# Side-chain substitutions in a minibinder against a PqqD family protein

The site on this PqqD family protein posed a mixed chemical problem: acidic side chains lay close to aromatic and aliphatic ones, across strands, loops and a helical segment. A binder had to cover the nonpolar surface while accommodating the charges beside it.

Target sequence: MALTTTVPQLISQQFDSEVVLANYQNGVYYNLDGSAAQIWLGLKANRTVEEIARALADTTGDDPASIAQAVQAFTDSMLAEGLIAEGTADARLETWAPVLSGAFVTPEFQRFDNLRELLLMDPVHDAGEEGWPLREPHDG

Starting 63-residue minibinder: NPTEEEALAKLRRREKHFDQNELSGEELLFMEMVILNFLEVYRSFPEAVREAYALLDRIRAAQ

Structure prediction before any mutation:
Amino acid sequence: MALTTTVPQLISQQFDSEVVLANYQNGVYYNLDGSAAQIWLGLKANRTVEEIARALADTTGDDPASIAQAVQAFTDSMLAEGLIAEGTADARLETWAPVLSGAFVTPEFQRFDNLRELLLMDPVHDAGEEGWPLREPHDG
Amino acid sequence: NPTEEEALAKLRRREKHFDQNELSGEELLFMEMVILNFLEVYRSFPEAVREAYALLDRIRAAQ
Repeated sequence: MALTTTVPQLISQQFDSEVVLANYQNGVYYNLDGSAAQIWLGLKANRTVEEIARALADTTGDDPASIAQAVQAFTDSMLAEGLIAEGTADARLETWAPVLSGAFVTPEFQRFDNLRELLLMDPVHDAGEEGWPLREPHDG
Repeated sequence: NPTEEEALAKLRRREKHFDQNELSGEELLFMEMVILNFLEVYRSFPEAVREAYALLDRIRAAQ
């Protein structure tokens, strides 16, 4: 099963070790940190779940079987949420390795569904009617 | 629970992205949304809020 991080209506941006994803169709967005961000970035680099899990085990020194189970479970949760999809895999990057320090932490994403309310909080600085890119998601 | 130090670190990563890239209009609108979400999540941290508004003003001025 080939997985892609290129999902219609989903914008992504990397901020060093973090990833922000926003779905402009439903106004929900997500923050990924630590292991969660590195898993998503590994998929974007066209690594398999197995390759990502091995790299995380090598980097952290933690139990490979436990990491493999956590990576698969997180991948399944991202699929269910629509943060990744089955499809043509992203382009494979020549080099990729996770950037983590310390012990492996179970990956999770934070979910926020108050985007419209956030835009109303600062009416002096509103961006007007045009909010999100509609055609080409920004990749970091 | 996050600390103000952690909130400031997150904000500084976003500021670094703004400072190091030439962002398109669409990318600037996305950055605006990212900072508005930051303000909602970390609204109880006065230094972080002050710095987030300063960055937001810079993003809006670049549009």

All structures and binding outcomes here were computational estimates, and none was measured. Initially, the binder's first helix faced target F15, D16 and E18, while its second lay against residues including target V20, Y29 and F112. At each step a script substituted binder residues in the incumbent, the best design so far, and the variant was compared with it.

## 1. Position 14

The substitution was R to Y at position 14, in the first helix, where arginine touched target F15, formed a salt bridge with E18 and hydrogen-bonded to N31. It was predicted to be neutral, and the starting design stayed. Tyrosine lay against target F15 and E18 and hydrogen-bonded to the latter, perhaps offsetting the lost charge pair.

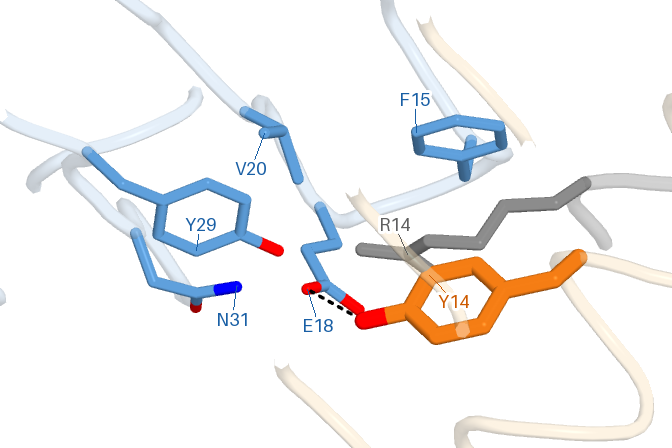
R to Y at position 14 near target F15, E18 and N31, with the old side chain gray, the new one orange and target residues blue. Each close-up shows one of several predicted models, with close polar atoms joined by dashes; the description keeps to bonds found in a majority of the models.

## 2. Position 27

Next came E to D at position 27, a second-helix residue without a persistent target contact. Predicted affinity decreased, so glutamate was retained. Aspartate only grazed target Q13 and the binder shifted; the contacts did not explain the loss.

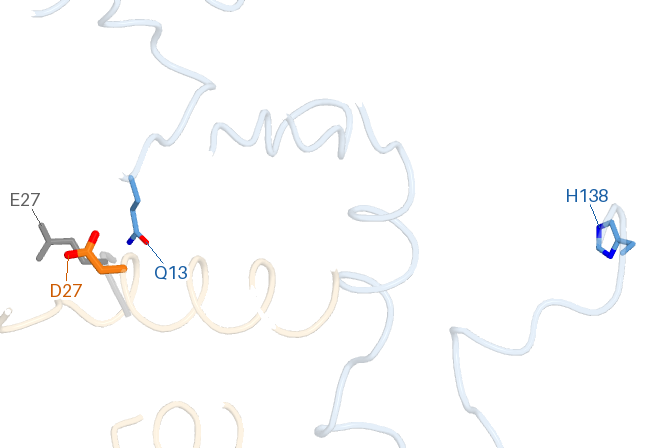
E to D at position 27, with target Q13 and H138.

## 3. Positions 13 and 17

R to N at position 13 accompanied H to I at position 17. In the first helix, the arginine touched target D16 and paired with E18, while the histidine rested on target Q13 and F15. The variant was predicted to bind much more weakly and was discarded. It could not be placed reliably, possibly for want of the charge, the ring or both.

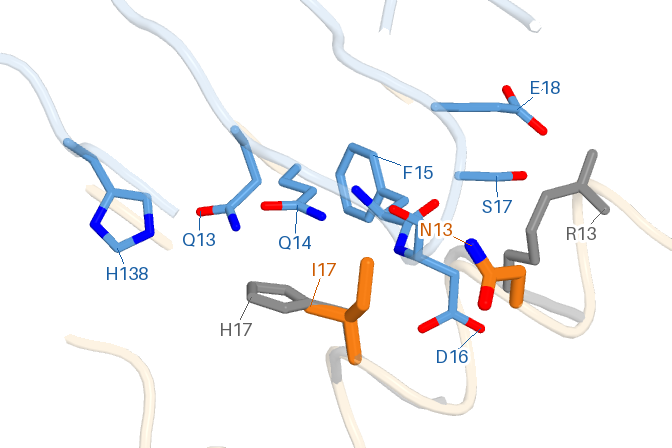
R to N at position 13 and H to I at position 17, with target Q13, F15, D16 and E18.

## 4. Position 33

M to V at position 33 replaced a second-helix side chain that contacted target L115 and W132. This variant was predicted to bind more tightly and became the incumbent. Valine met target Y29 and L119 in a shifted pose, and binder F30 reached target A22. The shorter side chain may have let the helix settle more snugly.

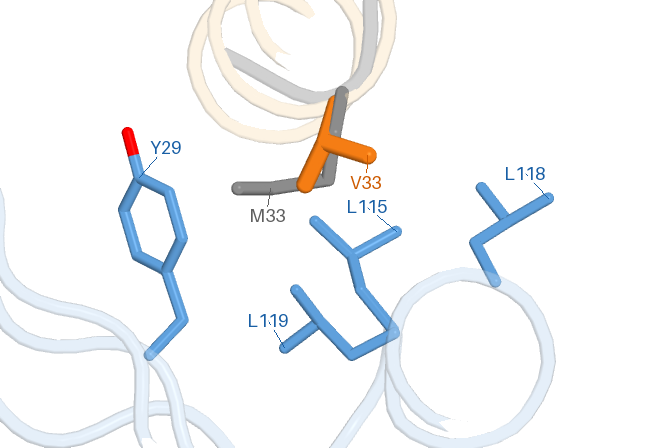
M to V at position 33, with target Y29, L115, L118 and L119.

## 5. Positions 13, 14, 27 and 30

This step combined R to H at position 13, R to A at position 14, E to L at position 27 and F to M at position 30. Both arginines paired with target E18, the glutamate had no lasting partner, and the phenylalanine covered target I11, Q13, V20 and A22. Predicted affinity fell sharply, and the incumbent stood. No dependable pose emerged, plausibly because charge pairing and aromatic packing were removed together.

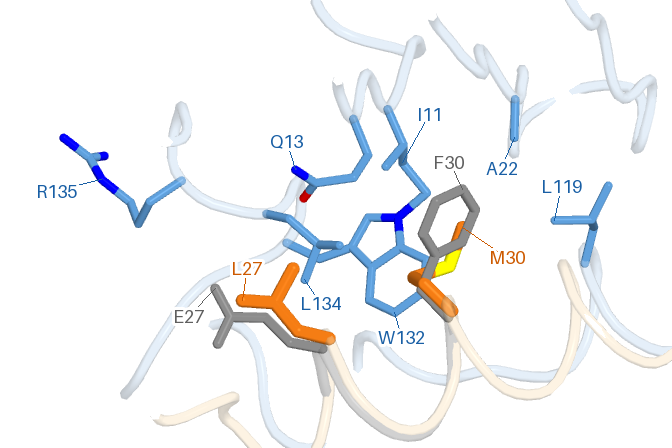
E to L at position 27 and F to M at position 30, with target I11, Q13 and A22.

## 6. Positions 17 and 30

H to T at position 17 and F to I at position 30 replaced rings that flanked target Q13, the first also touching F15 and the second I11, V20 and A22. The pair was predicted to be strongly deleterious and was dropped. The binding mode was uncertain; small branched side chains may have covered these strands poorly.

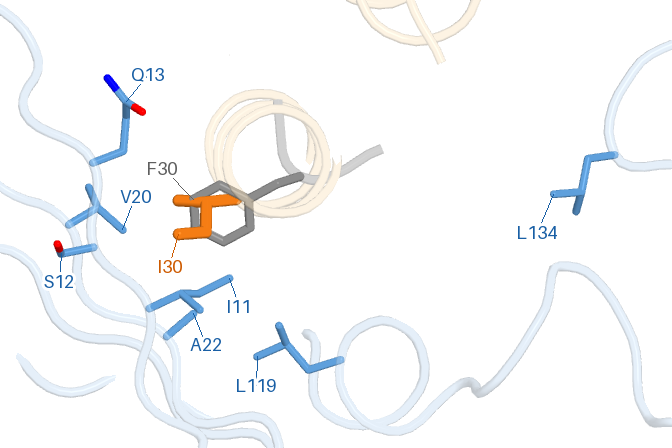
F to I at position 30, with target I11, Q13, V20 and A22.

## 7. Position 16

K to E at position 16 altered a first-helix lysine that formed a salt bridge with target D16. Binding was predicted to weaken, and lysine stayed. Glutamate made no consistent contact, as expected of an acid facing another acid.

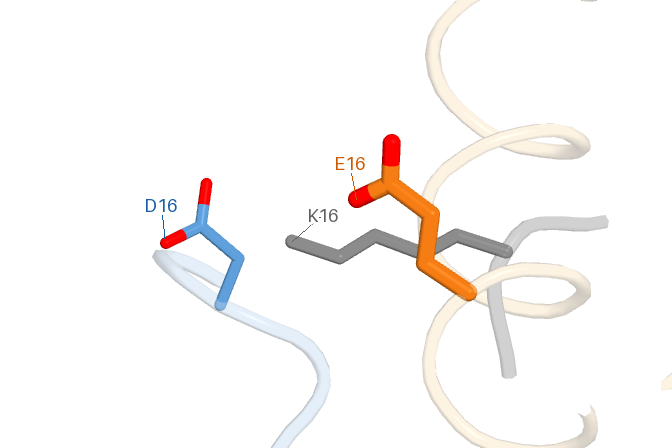
K to E at position 16, with target D16.

## 8. Position 17

The sole substitution was H to N at position 17, where the ring lay against target Q13 and F15. Predicted affinity decreased greatly, and the variant was rejected. No reliable pose was found, suggesting that a small polar amide could not replace the ring's packing surface.

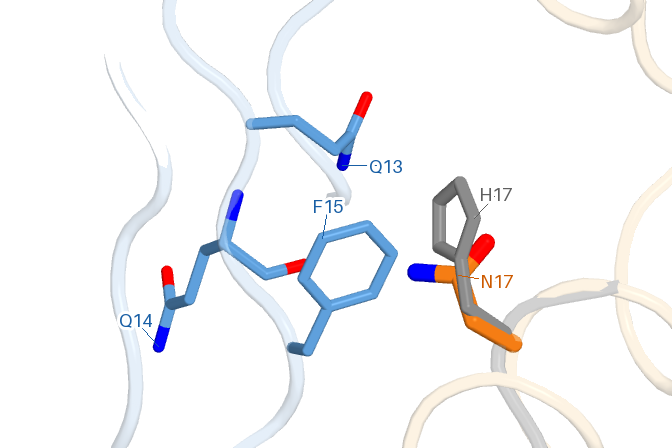
H to N at position 17, with target Q13, Q14 and F15.

## 9. Positions 10, 14, 37 and 41

The first helix received K to R at position 10 and R to K at position 14; the second, N to I at position 37 and V to Y at position 41. Binder K10 paired with target E18 and D33, and binder R14 engaged target F15, E18 and N31. The asparagine touched target Y29, F112 and L115, and the valine F112.

The combination was predicted to bind far more weakly and was abandoned. The salt bridges survived a shift in pose, but the hydrogen bond to target N31 did not. Isoleucine added target L118, while tyrosine exchanged packing on F112 for a hydrogen bond to Q110. No individual cause could be isolated.

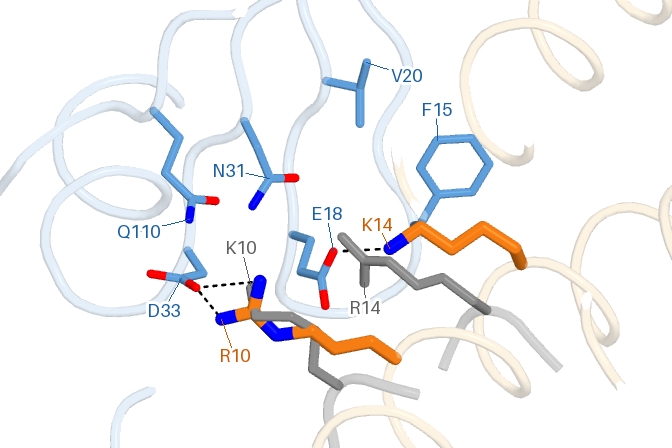
K to R at position 10 and R to K at position 14, with target F15, E18, N31 and D33.

## 10. Position 13

R to Y at position 13 replaced an arginine that contacted target F15 and D16 and formed a salt bridge with E18. The substitution was predicted to be highly deleterious, so arginine remained. Tyrosine still touched target F15 and D16 but lost E18. As the binder moved, its K10 parted from target D33, its K16 lost the salt bridge to D16, and its V41 left F112. The arginine's charge therefore seemed to position its neighbors too.

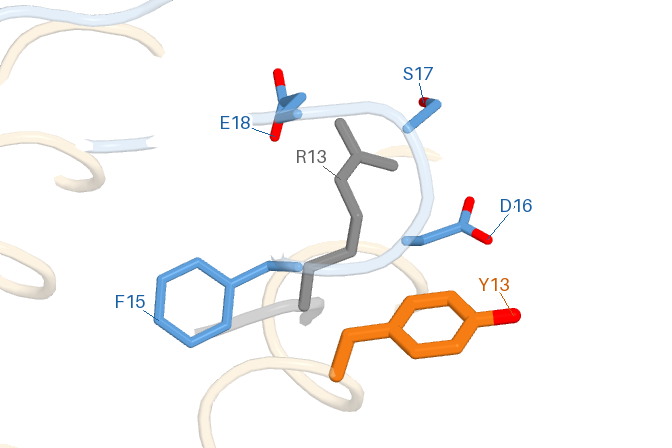
R to Y at position 13, with target F15, D16 and E18.

## 11. Positions 16, 27, 30 and 40

Here K to L at position 16 joined E to G at position 27, F to A at position 30 and E to F at position 40. The lysine paired with target D16, binder E27 had no regular contact, the phenylalanine covered the patch around target V20, and binder E40 hydrogen-bonded to target N114. Much weaker binding was predicted, leaving the incumbent unchanged. The complex could not be modelled with confidence; lost packing, lost charge and a helix-destabilizing glycine were all possible causes.

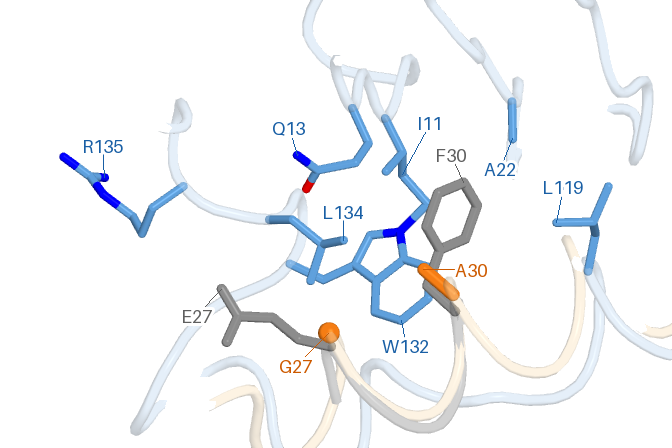
E to G at position 27 and F to A at position 30, with target I11, Q13 and A22.

## 12. Positions 17 and 37

H to F at position 17 was paired with N to F at position 37. The histidine touched target Q13 and F15, and the asparagine target Y29, F112 and L115. Predicted affinity dropped steeply, and the pair was set aside. Both phenylalanines kept those partners, and binder F37 added target L118, so the contacts offered no clear explanation. Added bulk may have forced the accompanying shift in pose.

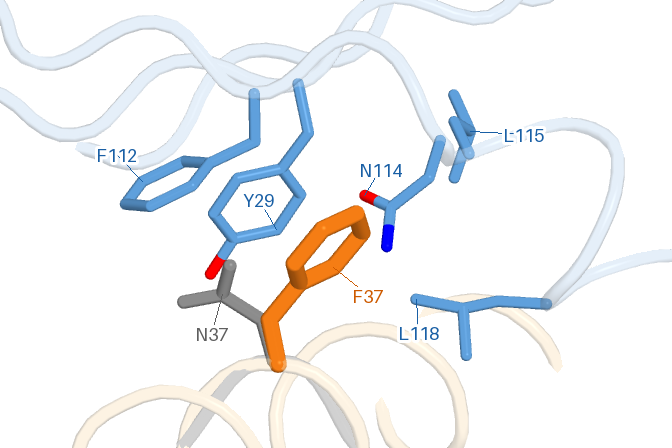
N to F at position 37, with target Y29, F112, L115 and L118.

## 13. Positions 10 and 14

K to R at position 10 was combined with R to Y at position 14. The lysine bridged target E18 and D33; the arginine engaged target F15, E18 and N31. Predicted affinity increased, and both were carried forward. Binder R10 kept the salt bridges, Y14 touched target F15 and hydrogen-bonded to E18, and a shift let binder R13 pair with target D33. Tyrosine alone had been predicted to be neutral in step 1, so the gain may have required R10 or the intervening V33.

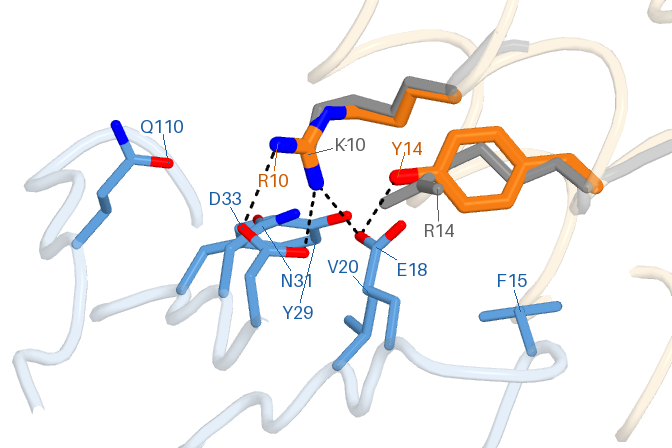
K to R at position 10 and R to Y at position 14, with target F15, E18 and D33.

## 14. Positions 13 and 40

The substitutions were R to P at position 13 and E to D at position 40. The arginine paired with target E18 and D33, and the glutamate hydrogen-bonded to target N114. Together they were predicted to be severely deleterious, and neither was kept. No trustworthy pose resulted. Proline removed the charge and probably disturbed the helix, although aspartate may have contributed.

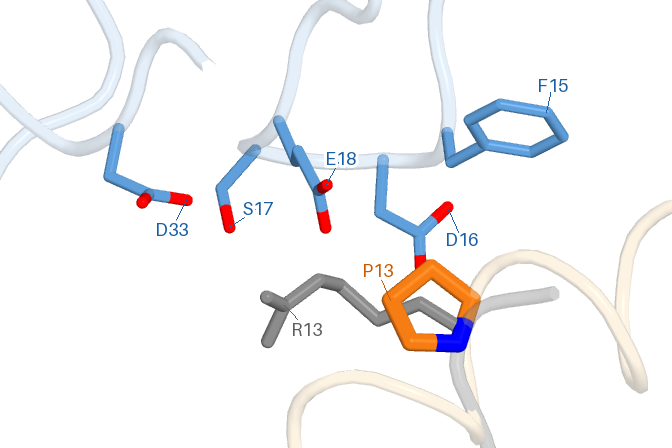
R to P at position 13, with target F15, D16, E18 and D33.

## 15. Positions 37 and 53

N to M at position 37, which touched target Y29, came with Y to N at position 53, a third-helix residue with no sustained target contact. The variant was predicted to bind much more weakly and was not adopted. Methionine met target V20, F112 and L115, while the new asparagine found no partner. In the shifted pose, binder R13 lost target D33 and binder E40 its hydrogen bond to N114, perhaps outweighing the new packing.

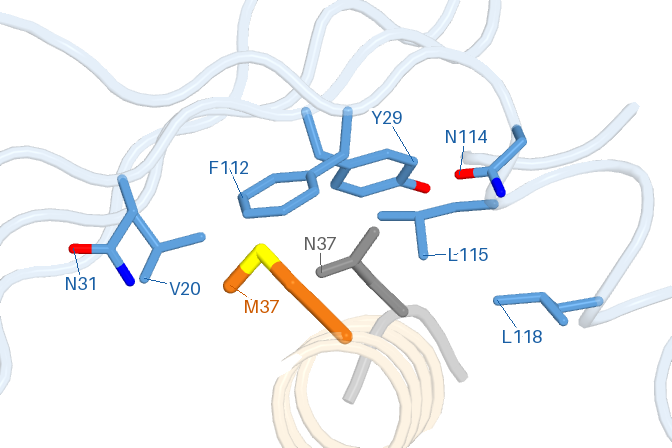
N to M at position 37, with target V20, Y29, F112 and L115.

## 16. Position 10

R to Y at position 10 replaced the arginine bridging target E18 and D33. A large decrease in affinity was predicted, and arginine was retained. The binder adopted a different pose, with tyrosine against target D122 and P123, suggesting that positive charge here had held it in register.

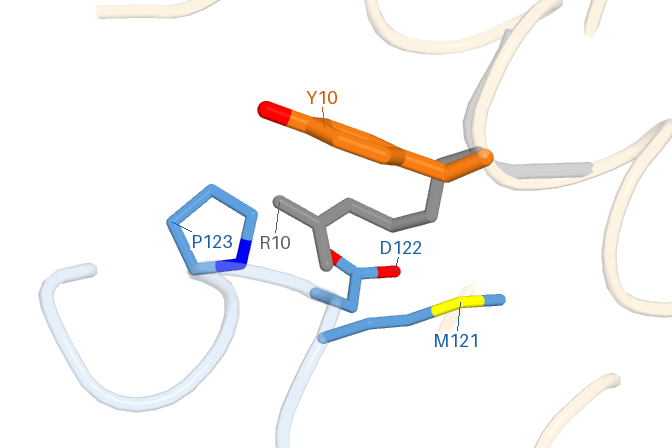
R to Y at position 10, with target M121, D122 and P123.

## 17. Position 60

R to H at position 60 changed a third-helix residue lacking any stable target contact. Predicted affinity was essentially unchanged, and the incumbent stayed. Histidine likewise found no partner. With a shift in pose, binder L36 gained target L115 and binder E40 lost its hydrogen bond to N114, changes that may have balanced.

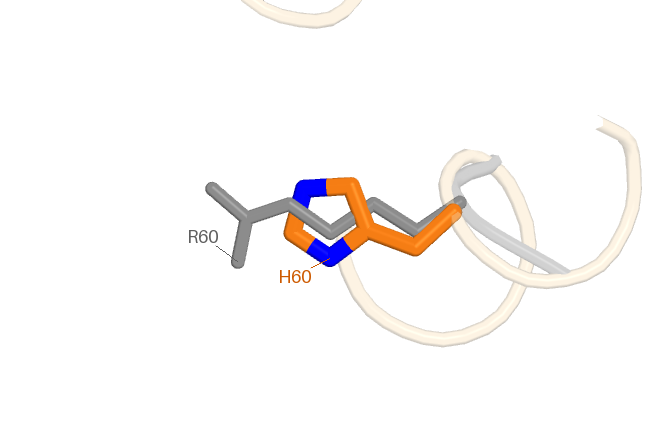
R to H at position 60, with no target residue near enough to be drawn.

## 18. Positions 5, 17, 37 and 40

This step made E to A at position 5, H to F at position 17, N to Q at position 37 and E to Y at position 40. Binder E5 had no steady partner; the histidine touched target Q13 and F15, the asparagine Y29, and binder E40 hydrogen-bonded to target N114. The variant was predicted to bind more tightly and became the incumbent.

Alanine remained out of contact, and phenylalanine kept the histidine's partners. Glutamine lay against target Y29, F112 and L118 and took over the hydrogen bond to N114, while tyrosine met W132. The pose shifted, bringing binder L39, V49 and Y53 to target P133. This broader interface plausibly explained the gain, though no single substitution could be credited.

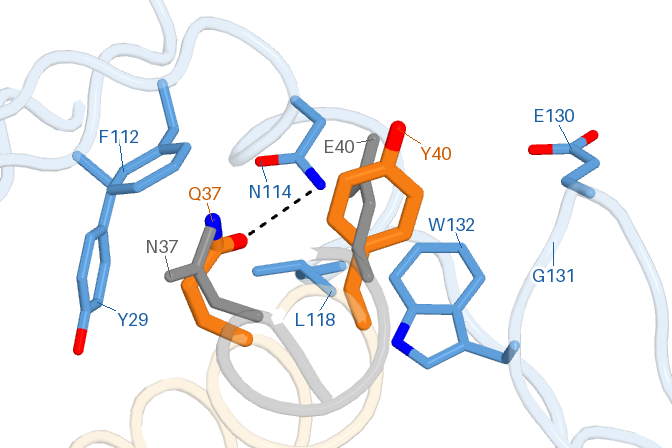
N to Q at position 37 and E to Y at position 40, with target Y29, F112, N114, L118 and W132.

## What the predictions favored

The best design combined steps 4, 13 and 18. It was predicted to bind far more tightly than the starting design, with a confidently modelled interface.

Final sequence: NPTEAEALARLRRYEKFFDQNELSGEELLFMEVVILQFLYVYRSFPEAVREAYALLDRIRAAQ

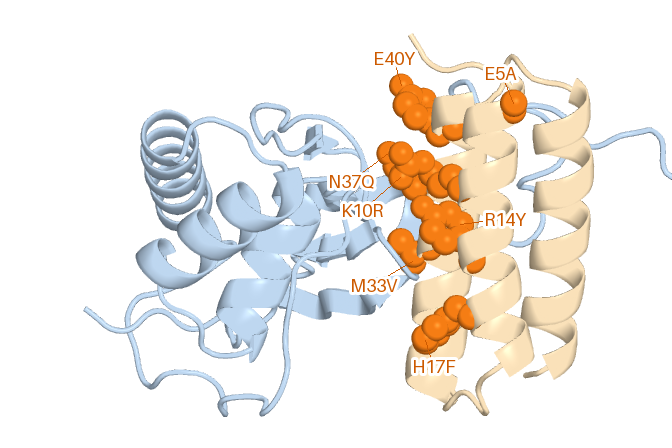
The whole final complex, with the target pale blue, the binder pale orange and side chains that differ from the start as orange spheres.

The predictions favored positive side chains at binder positions 10, 13 and 16, facing target D16, E18 and D33, whereas position 14 accepted tyrosine. Beside these charges they favored rings: histidine or phenylalanine at position 17 against target Q13 and F15, and phenylalanine at position 30 over I11, V20 and A22, although that position was never varied alone.

Along the second helix, they favored a compact valine at position 33, with binder V34 and V41 resting on target F15 and F112. Glutamine at position 37, which both packed and hydrogen-bonded, and tyrosine at position 40, against target W132, were supported only as part of a combination. The third helix added contacts with target P133 and R135.

The changes to avoid, by these predictions, were loss of positive charge at positions 10 and 13, an acid at position 16, a small side chain at position 17 and aspartate at position 27. Purely hydrophobic residues at position 37 also fared poorly, though always alongside other substitutions.